# Reading a Nanobody Interface on Ribosomal Protein L7ae

E71 is the residue to notice first. It is an acid in a strand of the target, with Y70 on one side and I72 on the other. The loop S66 to T69 leads into that strand, L73 and D74 follow it, and the chain's last residues, G110 to D115, lie nearby. What should a binder place against such a mixed surface?

The target is the 50S ribosomal protein L7ae from Oscillospiraceae, a member of a family known for binding RNA. The binder is a nanobody, which reaches the site mainly through its three variable loops, CDR1, CDR2 and CDR3. Both chains are numbered sequentially from the first residue shown, so antibody numbering schemes do not apply. All structures here are models, and the binding effects are predictions scored from those modelled interfaces, not measurements.

Target: MKNSKRRWRKVNDRLLNFLGLCRRAGKMKIGCDTVIESVELKNAKLVLLANDISENTKKKVISAISGTTYEILDYSKDELSFALGKTCAVLSVEDEGFAKKLSELISNKGGTLND

Starting nanobody, the first reference: EVQLLESGGGLVQAGDSLRLSCAASGRTSSIRGVGWFRQAPGKEREFVAAIHLKLGDTYYADSVKGRFTISRDNAKNTVYLQMNSLKPEDTAIYYCAALERVSLASFFNQNAYDYWGQGTQVTVSS

Co-folded model of the target and the binder:
């Protein structure tokens, strides 16, 4: 049985839905080492991190991707893993169009309430 | 658009402390990082300190490390630079600047910053 917080978030979560679209389009890589490789190959346009990523993994990733834009999401590893169907703490977006739209959704998700 | 306004500058004596504020307004949800830069007369603008607004990670120039502390109050959309043990060499116009997109490298690179304040003068007399 889903709790009401998870059900509410799923129903109104444009960002999670768009992440799903990005994965189905083949424009996403998942996993710490896989994401670092995505950056090294110059495919990654944006790197996204779960909000409960371990400090050690966070520092490793941010250092290794030095010049690549990153965002920390308001989702846990479990929430991302459930939405994407694969264990996920770190992912890369390999398309500029998807990356731009995701950045907009991240800003707008909190913007109305934070303004 | 994001607007940044520095305050808290002034004339102090060597060894004094001063706290600068950087108040952000407009689309503040769009920014991810804030940095402080300074420019002394006849010199190029140089990096001082930066902070990731969500994660709280901080970065400092070697010349200020241990003396300056950057902090944030996200509820007030304000970033602070606490400057302790001030030296005449710290005399400069101090600018805050904001990043919409962050990478590790972008914090140190003034050309990566999207928005800039007008600056506040800090003068440290001997």
């Amino acid at each position: 049985m889903k709790n009401s917080k998870r059900r509410w978030r799923k129903v109104n979560d444009r960002l999670l839905n768009f992440l799903g679209l990005c994965r189905r389009a083949g424009k996403m890589k998942i996993g710490c080492d896989t994401v670092i490789e995505s950056v090294e190959l110059k495919n990654a346009k944006l790197v996204l991190l779960a909000n409960d990523i371990s400090e050690n993994t966070k520092k490793k990733v941010i250092s290794a991707i030095s010049g690549t834009t990153y965002e920390i999401l308001d989702y846990s590893k479990d929430e991302l893993s459930f939405a994407l169907g694969k264990t996920c703490a770190v992912l890369s977006v390999e398309d500029e169009g998807f990356a731009k739209k995701l950045s907009e959704l991240i800003s707008n998700k909190g913007g109305t309430l934070n303004d | 658009e994001v607007q940044l306004l520095e305050s808290g500058g002034g004339l102090v004596q060597a060894g004094d402390s001063l706290r600068l504020s950087c108040a952000a307004s407009g689309r503040t949800s769009s920014i991810r990082g804030v940095g402080w830069f300074r420019q002394a007369p006849g010199k190029e603008r140089e990096f001082v300190a930066a902070i990731h607004l969500k994660l709280g990670d901080t970065y400092y120039a070697d010349s200020v490390k241990g003396r300056f502390t950057i902090s944030r109050d996200n509820a007030k959309n304000t970033v602070y630079l606490q400057m302790n043990s001030l030296k005449p060499e710290d005399t400069a116009i101090y600018y805050c600047a904001a990043l919409e997109r962050v990478s590790l490298a972008s914090f140190f690179n003034q050309n990566a910053y999207d928005y800039w304040g007008q600056g506040t003068q800090v003068t440290v007399s001997s």

## The S66 to T69 loop and the neighboring strand

Claim: the S103T variant, altered in the binder's CDR3, is predicted to bind better than the reference. Agree or disagree?

Result: Disagree; S103T is predicted to bind far worse, so the reference stays. In the reference, the S103 side chain hydrogen-bonds to the backbone of target S66 and the residue sits against G67 and T68. With threonine, the model settles on no reliable placement, leaving no new contacts to read. Threonine keeps the hydroxyl but adds a methyl group, so the likely problem is bulk.

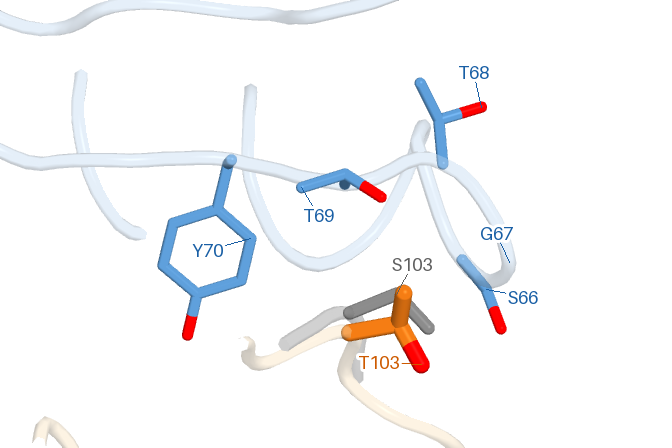
Close-up of S103T, with the old side chain in gray, the new one in orange, and target residues S66, G67, T68, T69 and Y70 in blue. Each close-up shows one of several predicted models, with close polar atoms joined by dashes; the description keeps to bonds found in a majority of the models.

True or false: compared with the reference, K54R in CDR2 plus R101K in CDR3 changes predicted binding very little.

Result: True; K54R with R101K is predicted to bind about equally well, and the reference is kept. K54 hydrogen-bonds to the backbone of I72, packs against I72 and forms a salt bridge with D74. R54 retains only the hydrogen bond, while K101 rests on T69 just as R101 did. Both substitutions preserve positive charge, which may be why so little changes.

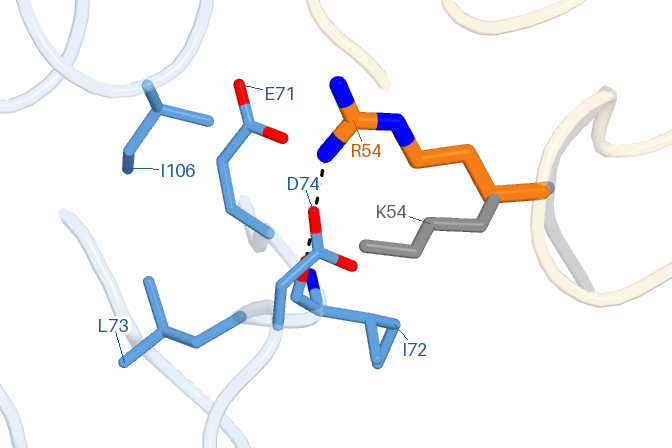
Close-up of K54R, with target residues E71, I72, L73, D74 and I106.

## CDR1 beside the C-terminal tail

Classify the predicted effect on binding of S29H in CDR1 together with A105H in CDR3: increased, decreased or unchanged?

Result: Decreased; S29H with A105H is predicted to bind worse, and the reference does not change. S29 only grazes S107 and D115, whereas H29 packs on S107. A105 shares a backbone-to-backbone hydrogen bond with S66; H105 presses on S66 and G67 but shows no such bond. Perhaps the added packing does not repay that loss, though the pair cannot tell us which substitution costs more.

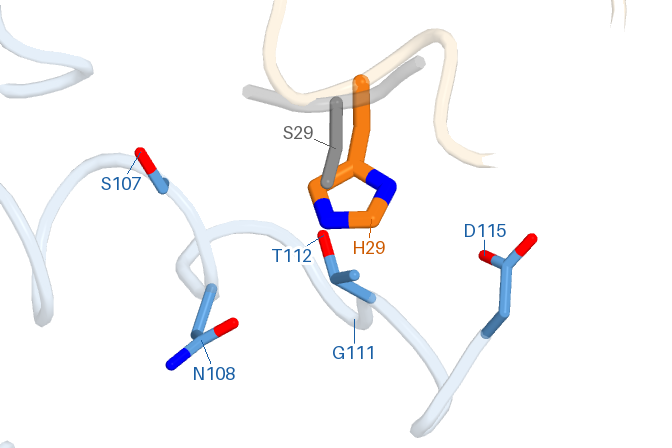
Close-up of S29H, with target residues S107, N108, G111, T112 and D115.

Claim: the T28I variant, in CDR1, is predicted to be a better binder than the reference. Agree or disagree?

Result: Disagree; T28I comes out about equal, so the reference remains. T28 has only a slight contact with D115, and I28 has an equally slight one with L113. With so little contact on either side of the exchange, there is probably little to gain or lose.

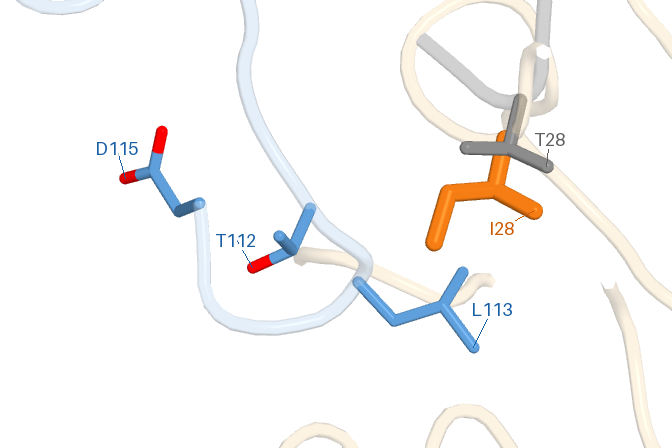
Close-up of T28I, with target residues T112, L113 and D115.

True or false: S29R, a single substitution in CDR1, leaves predicted binding almost unchanged from the reference.

Result: False; S29R is predicted to improve binding, and this variant becomes the new reference. R29 makes light contacts with S107, N108, G110, G111, L113 and D115, a wider spread than serine had. Nearby, T28 and I31 now pack on L113, and L53 packs on T112. Arginine is long and positively charged, which plausibly suits a surface that includes the acid D115.

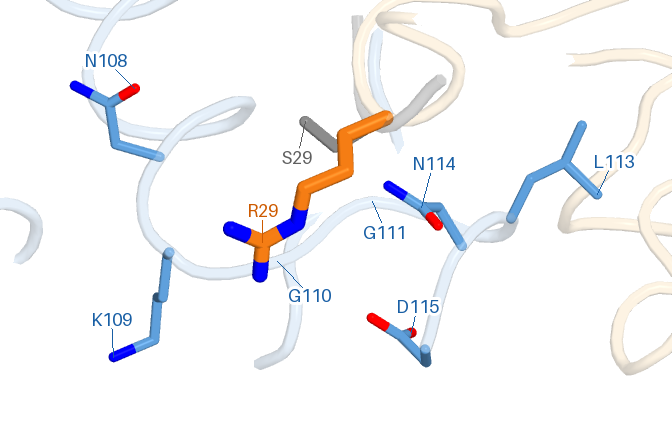
Close-up of S29R, with target residues N108, K109, G110, G111, L113, N114 and D115.

## The central strand and the tail together

Classify the predicted effect on binding of L53V in CDR2 with V102W in CDR3: increased, decreased or unchanged?

Result: Decreased, and by a large margin; L53V with V102W is not carried forward. In the reference, L53 packs on T112 and L113, while V102 packs on Y70 and pairs with it backbone to backbone. The model gives no trustworthy placement for either new residue. Tryptophan is much larger than valine and may not fit beside Y70, but the two substitutions are not separated.

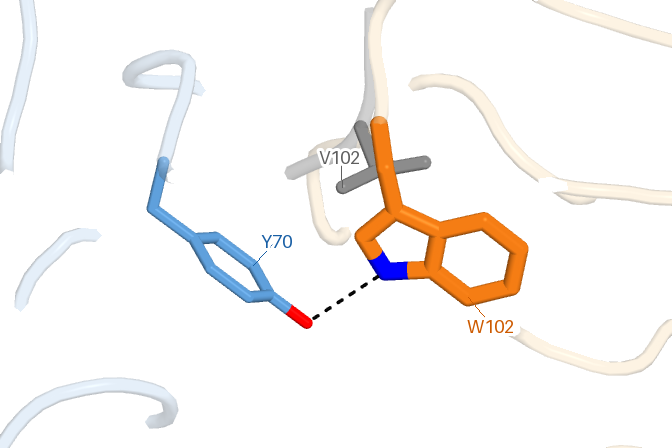
Close-up of V102W, with target residue Y70.

Claim: T28F in CDR1 plus K54A in CDR2 is predicted to give a better binder than the reference. Agree or disagree?

Result: Disagree; T28F with K54A is predicted to bind far worse, and the reference holds. F28 still packs on L113, as T28 does. A54, however, has no lasting contact, so K54's interactions with I72 and D74 disappear. I31 also loses L113, and the framework residue N74 loses T112 and L113. Alanine has neither lysine's length nor its charge, a likely part of the cost.

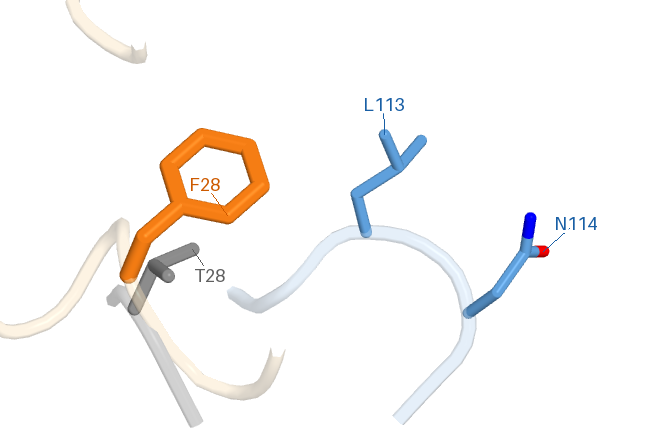
Close-up of T28F, with target residues L113 and N114.

True or false: R29F in CDR1 with L53I in CDR2 changes predicted binding very little relative to the reference.

Result: False; R29F with L53I is predicted to weaken binding, so the reference is unchanged. F29 packs on S107 but gives up R29's broad set of light contacts. I53 keeps no stable contact with the tail, T28 and I31 lose L113, and N74 loses T112. Phenylalanine cannot offer positive charge near D115, which may contribute.

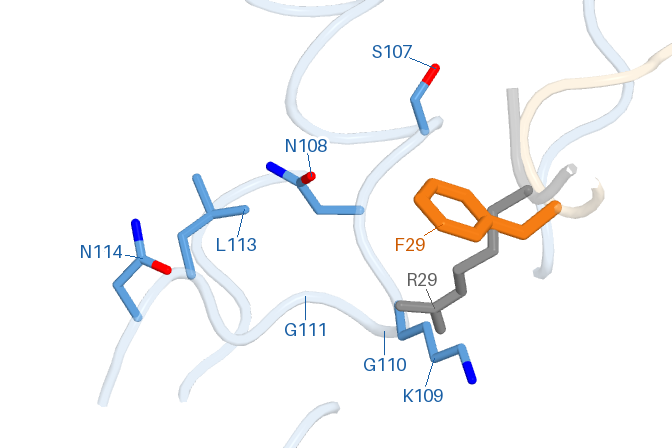
Close-up of R29F, with target residues S107, N108, K109, G110, G111, L113 and N114.

Classify the predicted effect on binding of R29L plus I31Y, both in CDR1: increased, decreased or unchanged?

Result: Decreased, strongly; R29L with I31Y is set aside. L29 makes only light contact with S107 and G111. Y31 has no lasting contact, where I31 packed on L113. L53 loses T112, and N74 loses both T112 and L113. Leucine, like phenylalanine, lacks arginine's charge, though I31Y may be responsible for some or all of the drop.

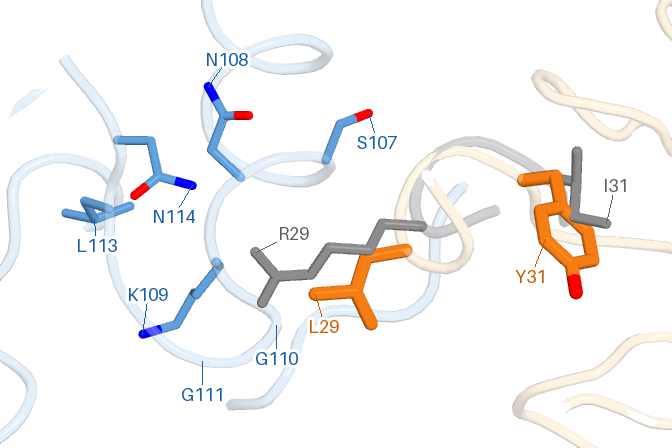
Close-up of R29L and I31Y, with target residues S107, N108, K109, G110, G111, L113 and N114.

## Polar partners for S66, Y70 and E71

Claim: A105E with F107Y, both in CDR3, is predicted to bind better than the reference. Agree or disagree?

Result: Agree; A105E with F107Y is predicted to bind better, and the pair enters the new reference. E105 hydrogen-bonds to S66 and packs on S66 and G67, replacing A105's backbone pairing. Y107 hydrogen-bonds to Y70, which F107 only grazed. R32 gains a bond to the backbone of the target's own S103, and R101 gains one to T69, while the binder's S103 loses its bond to S66. The new polar groups probably help, but their shares are unknown.

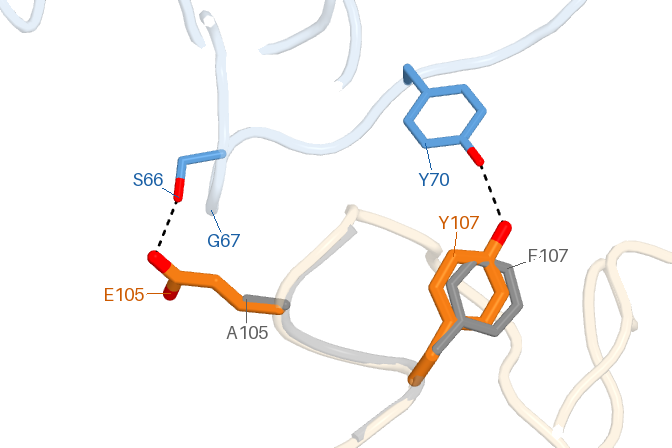
Close-up of A105E and F107Y, with target residues S66, G67 and Y70.

True or false: R32S in CDR1 with V102I in CDR3 barely alters predicted binding compared with the reference.

Result: False; R32S with V102I is predicted to bind far worse, and the reference stands. R32 packs on E71, forms a salt bridge with it, and hydrogen-bonds to S107 and the backbone of target S103. S32 retains none of this. I102 keeps V102's backbone pairing and packing with Y70. T28 and R29 also lose hydrogen bonds to N114, D115 and N108. The contacts point toward R32S, since serine has no charge to offer E71, but the pair does not prove it.

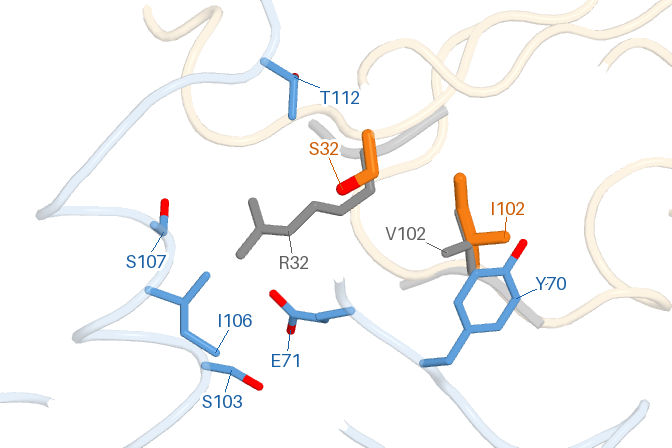
Close-up of V102I and R32S, with target residues Y70, E71, S103, I106, S107 and T112.

## The tail and the S66 loop revisited

Classify the predicted effect on binding of G26R in CDR1 and L53W in CDR2: increased, decreased or unchanged?

Result: Decreased; G26R with L53W is predicted to bind worse and is dropped. G26 only brushes D115, and R26 finds no steady partner. W53 loses L53's packing on T112 and L113, while T28 loses L113 and its hydrogen bonds to N114 and D115. Isoleucine at 53 also lost the tail, so leucine's particular size and shape may matter here.

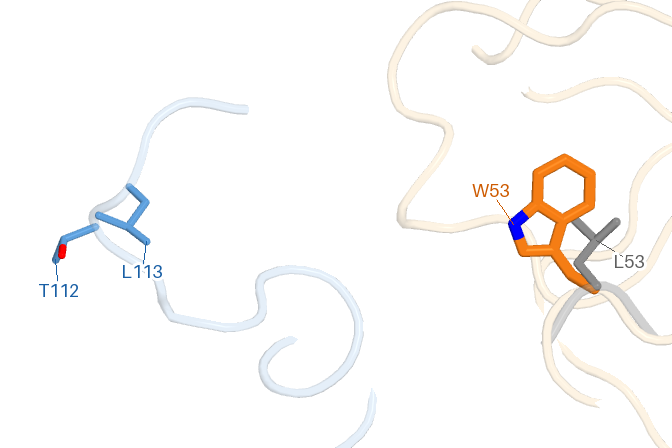
Close-up of L53W, with target residues T112 and L113.

Claim: E105D, a lone substitution in CDR3, is predicted to outperform the reference. Agree or disagree?

Result: Disagree; E105D is predicted to bind about equally well, so E105 stays. D105 still packs on S66 and G67, and it bonds to S66 backbone to backbone where E105 uses its side chain. Aspartate is shorter but carries the same charge, which fits the small effect.

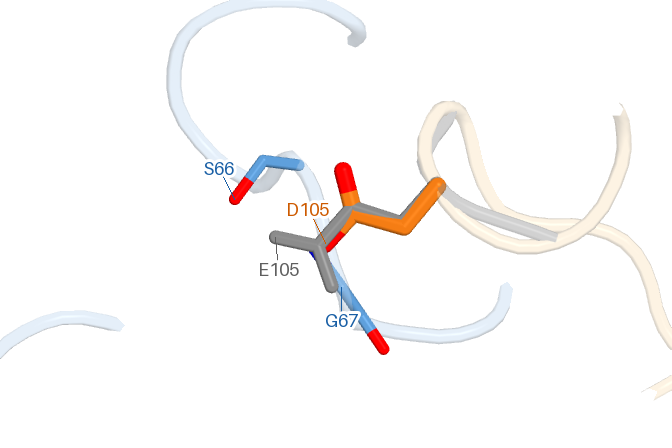
Close-up of E105D, with target residues S66 and G67.

## The far end of the strand and E71

True or false: S30R in CDR1 plus L55V in CDR2 makes very little difference to predicted binding against the reference.

Result: False; S30R with L55V is predicted to improve binding, and it becomes the reference. Yet R30 touches S107 as lightly as S30 did, and V55 keeps I72 but gives up K58. R29 shifts its packing from G111 to G110, and R101 loses its hydrogen bond to T69. These contacts do not explain the gain.

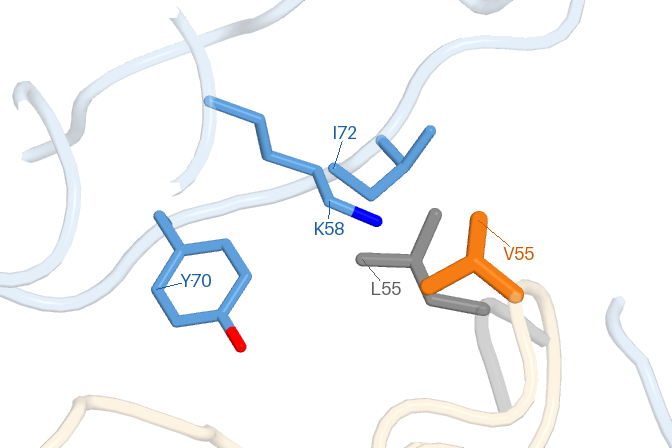
Close-up of L55V, with target residues K58, Y70 and I72.

Classify the predicted effect on binding of R32K in CDR1 with S103V in CDR3: increased, decreased or unchanged?

Result: Decreased, by a wide margin; R32K with S103V is rejected and the reference remains. R32 has its salt bridge to E71 and bonds to S107 and target S103, while binder S103 packs on G67 and T68. Neither replacement is placed reliably by the model. Valine, like threonine, is bulkier than serine, so crowding is again plausible, but R32K may matter too.

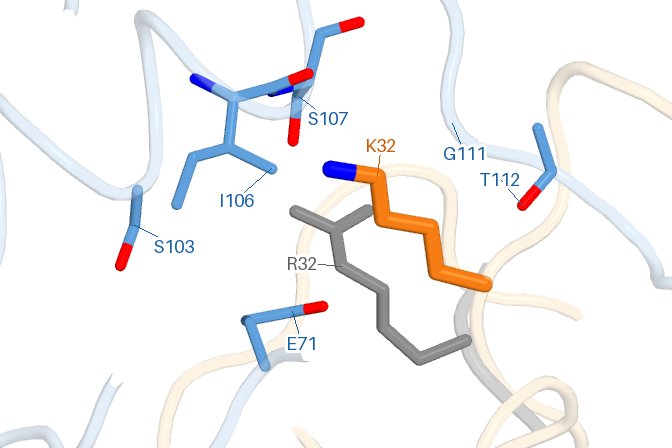
Close-up of R32K, with target residues E71, S103, I106, S107, G111 and T112.

The last reference is therefore the best design overall. It carries S29R, S30R, L55V, A105E and F107Y, and is predicted to bind far better than the starting nanobody.

Final nanobody: EVQLLESGGGLVQAGDSLRLSCAASGRTRRIRGVGWFRQAPGKEREFVAAIHLKVGDTYYADSVKGRFTISRDNAKNTVYLQMNSLKPEDTAIYYCAALERVSLESYFNQNAYDYWGQGTQVTVSS

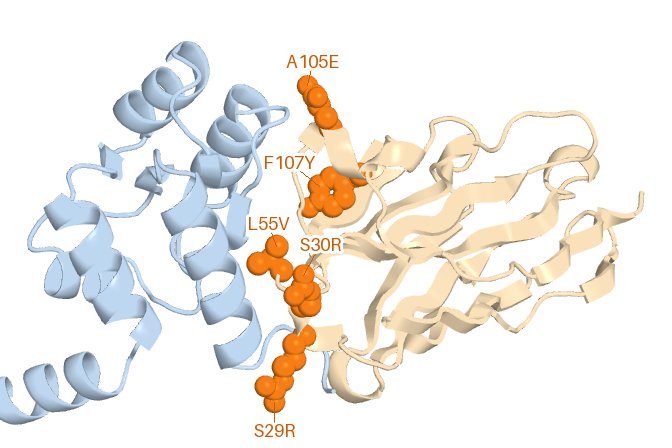
The whole final complex, with the target in pale blue, the binder in pale orange, and the side chains that differ from the start shown as orange spheres.

## What this target wants from a binder

The predictions favor positive charge facing the target's acids. Arginine at 29 is the clearest case, because S29R improves predicted binding on its own; in the final model it forms a salt bridge with D115. R32 meets E71, and both variants that replace it fare far worse, though each also changes a second residue. At 54, a long basic residue looks preferable to alanine, with the same caution.

Near G67 and T68, the predictions favor a small serine at 103: threonine alone is far worse. At 105, an acid that can bond with S66 looks suitable, and glutamate and aspartate come out about equal. Tyrosine at 107 adds a bond to Y70, but its benefit is known only alongside A105E.

Against the tail, keep L53 and I31 on T112 and L113; every replacement tried at either position belongs to a losing pair. V102 is best left alone for the same reason. The gain from S30R with L55V remains both unexplained and undivided. What to avoid, then, is bulk at 103, loss of charge at 29, and casual changes to the residues that hold E71 and the tail.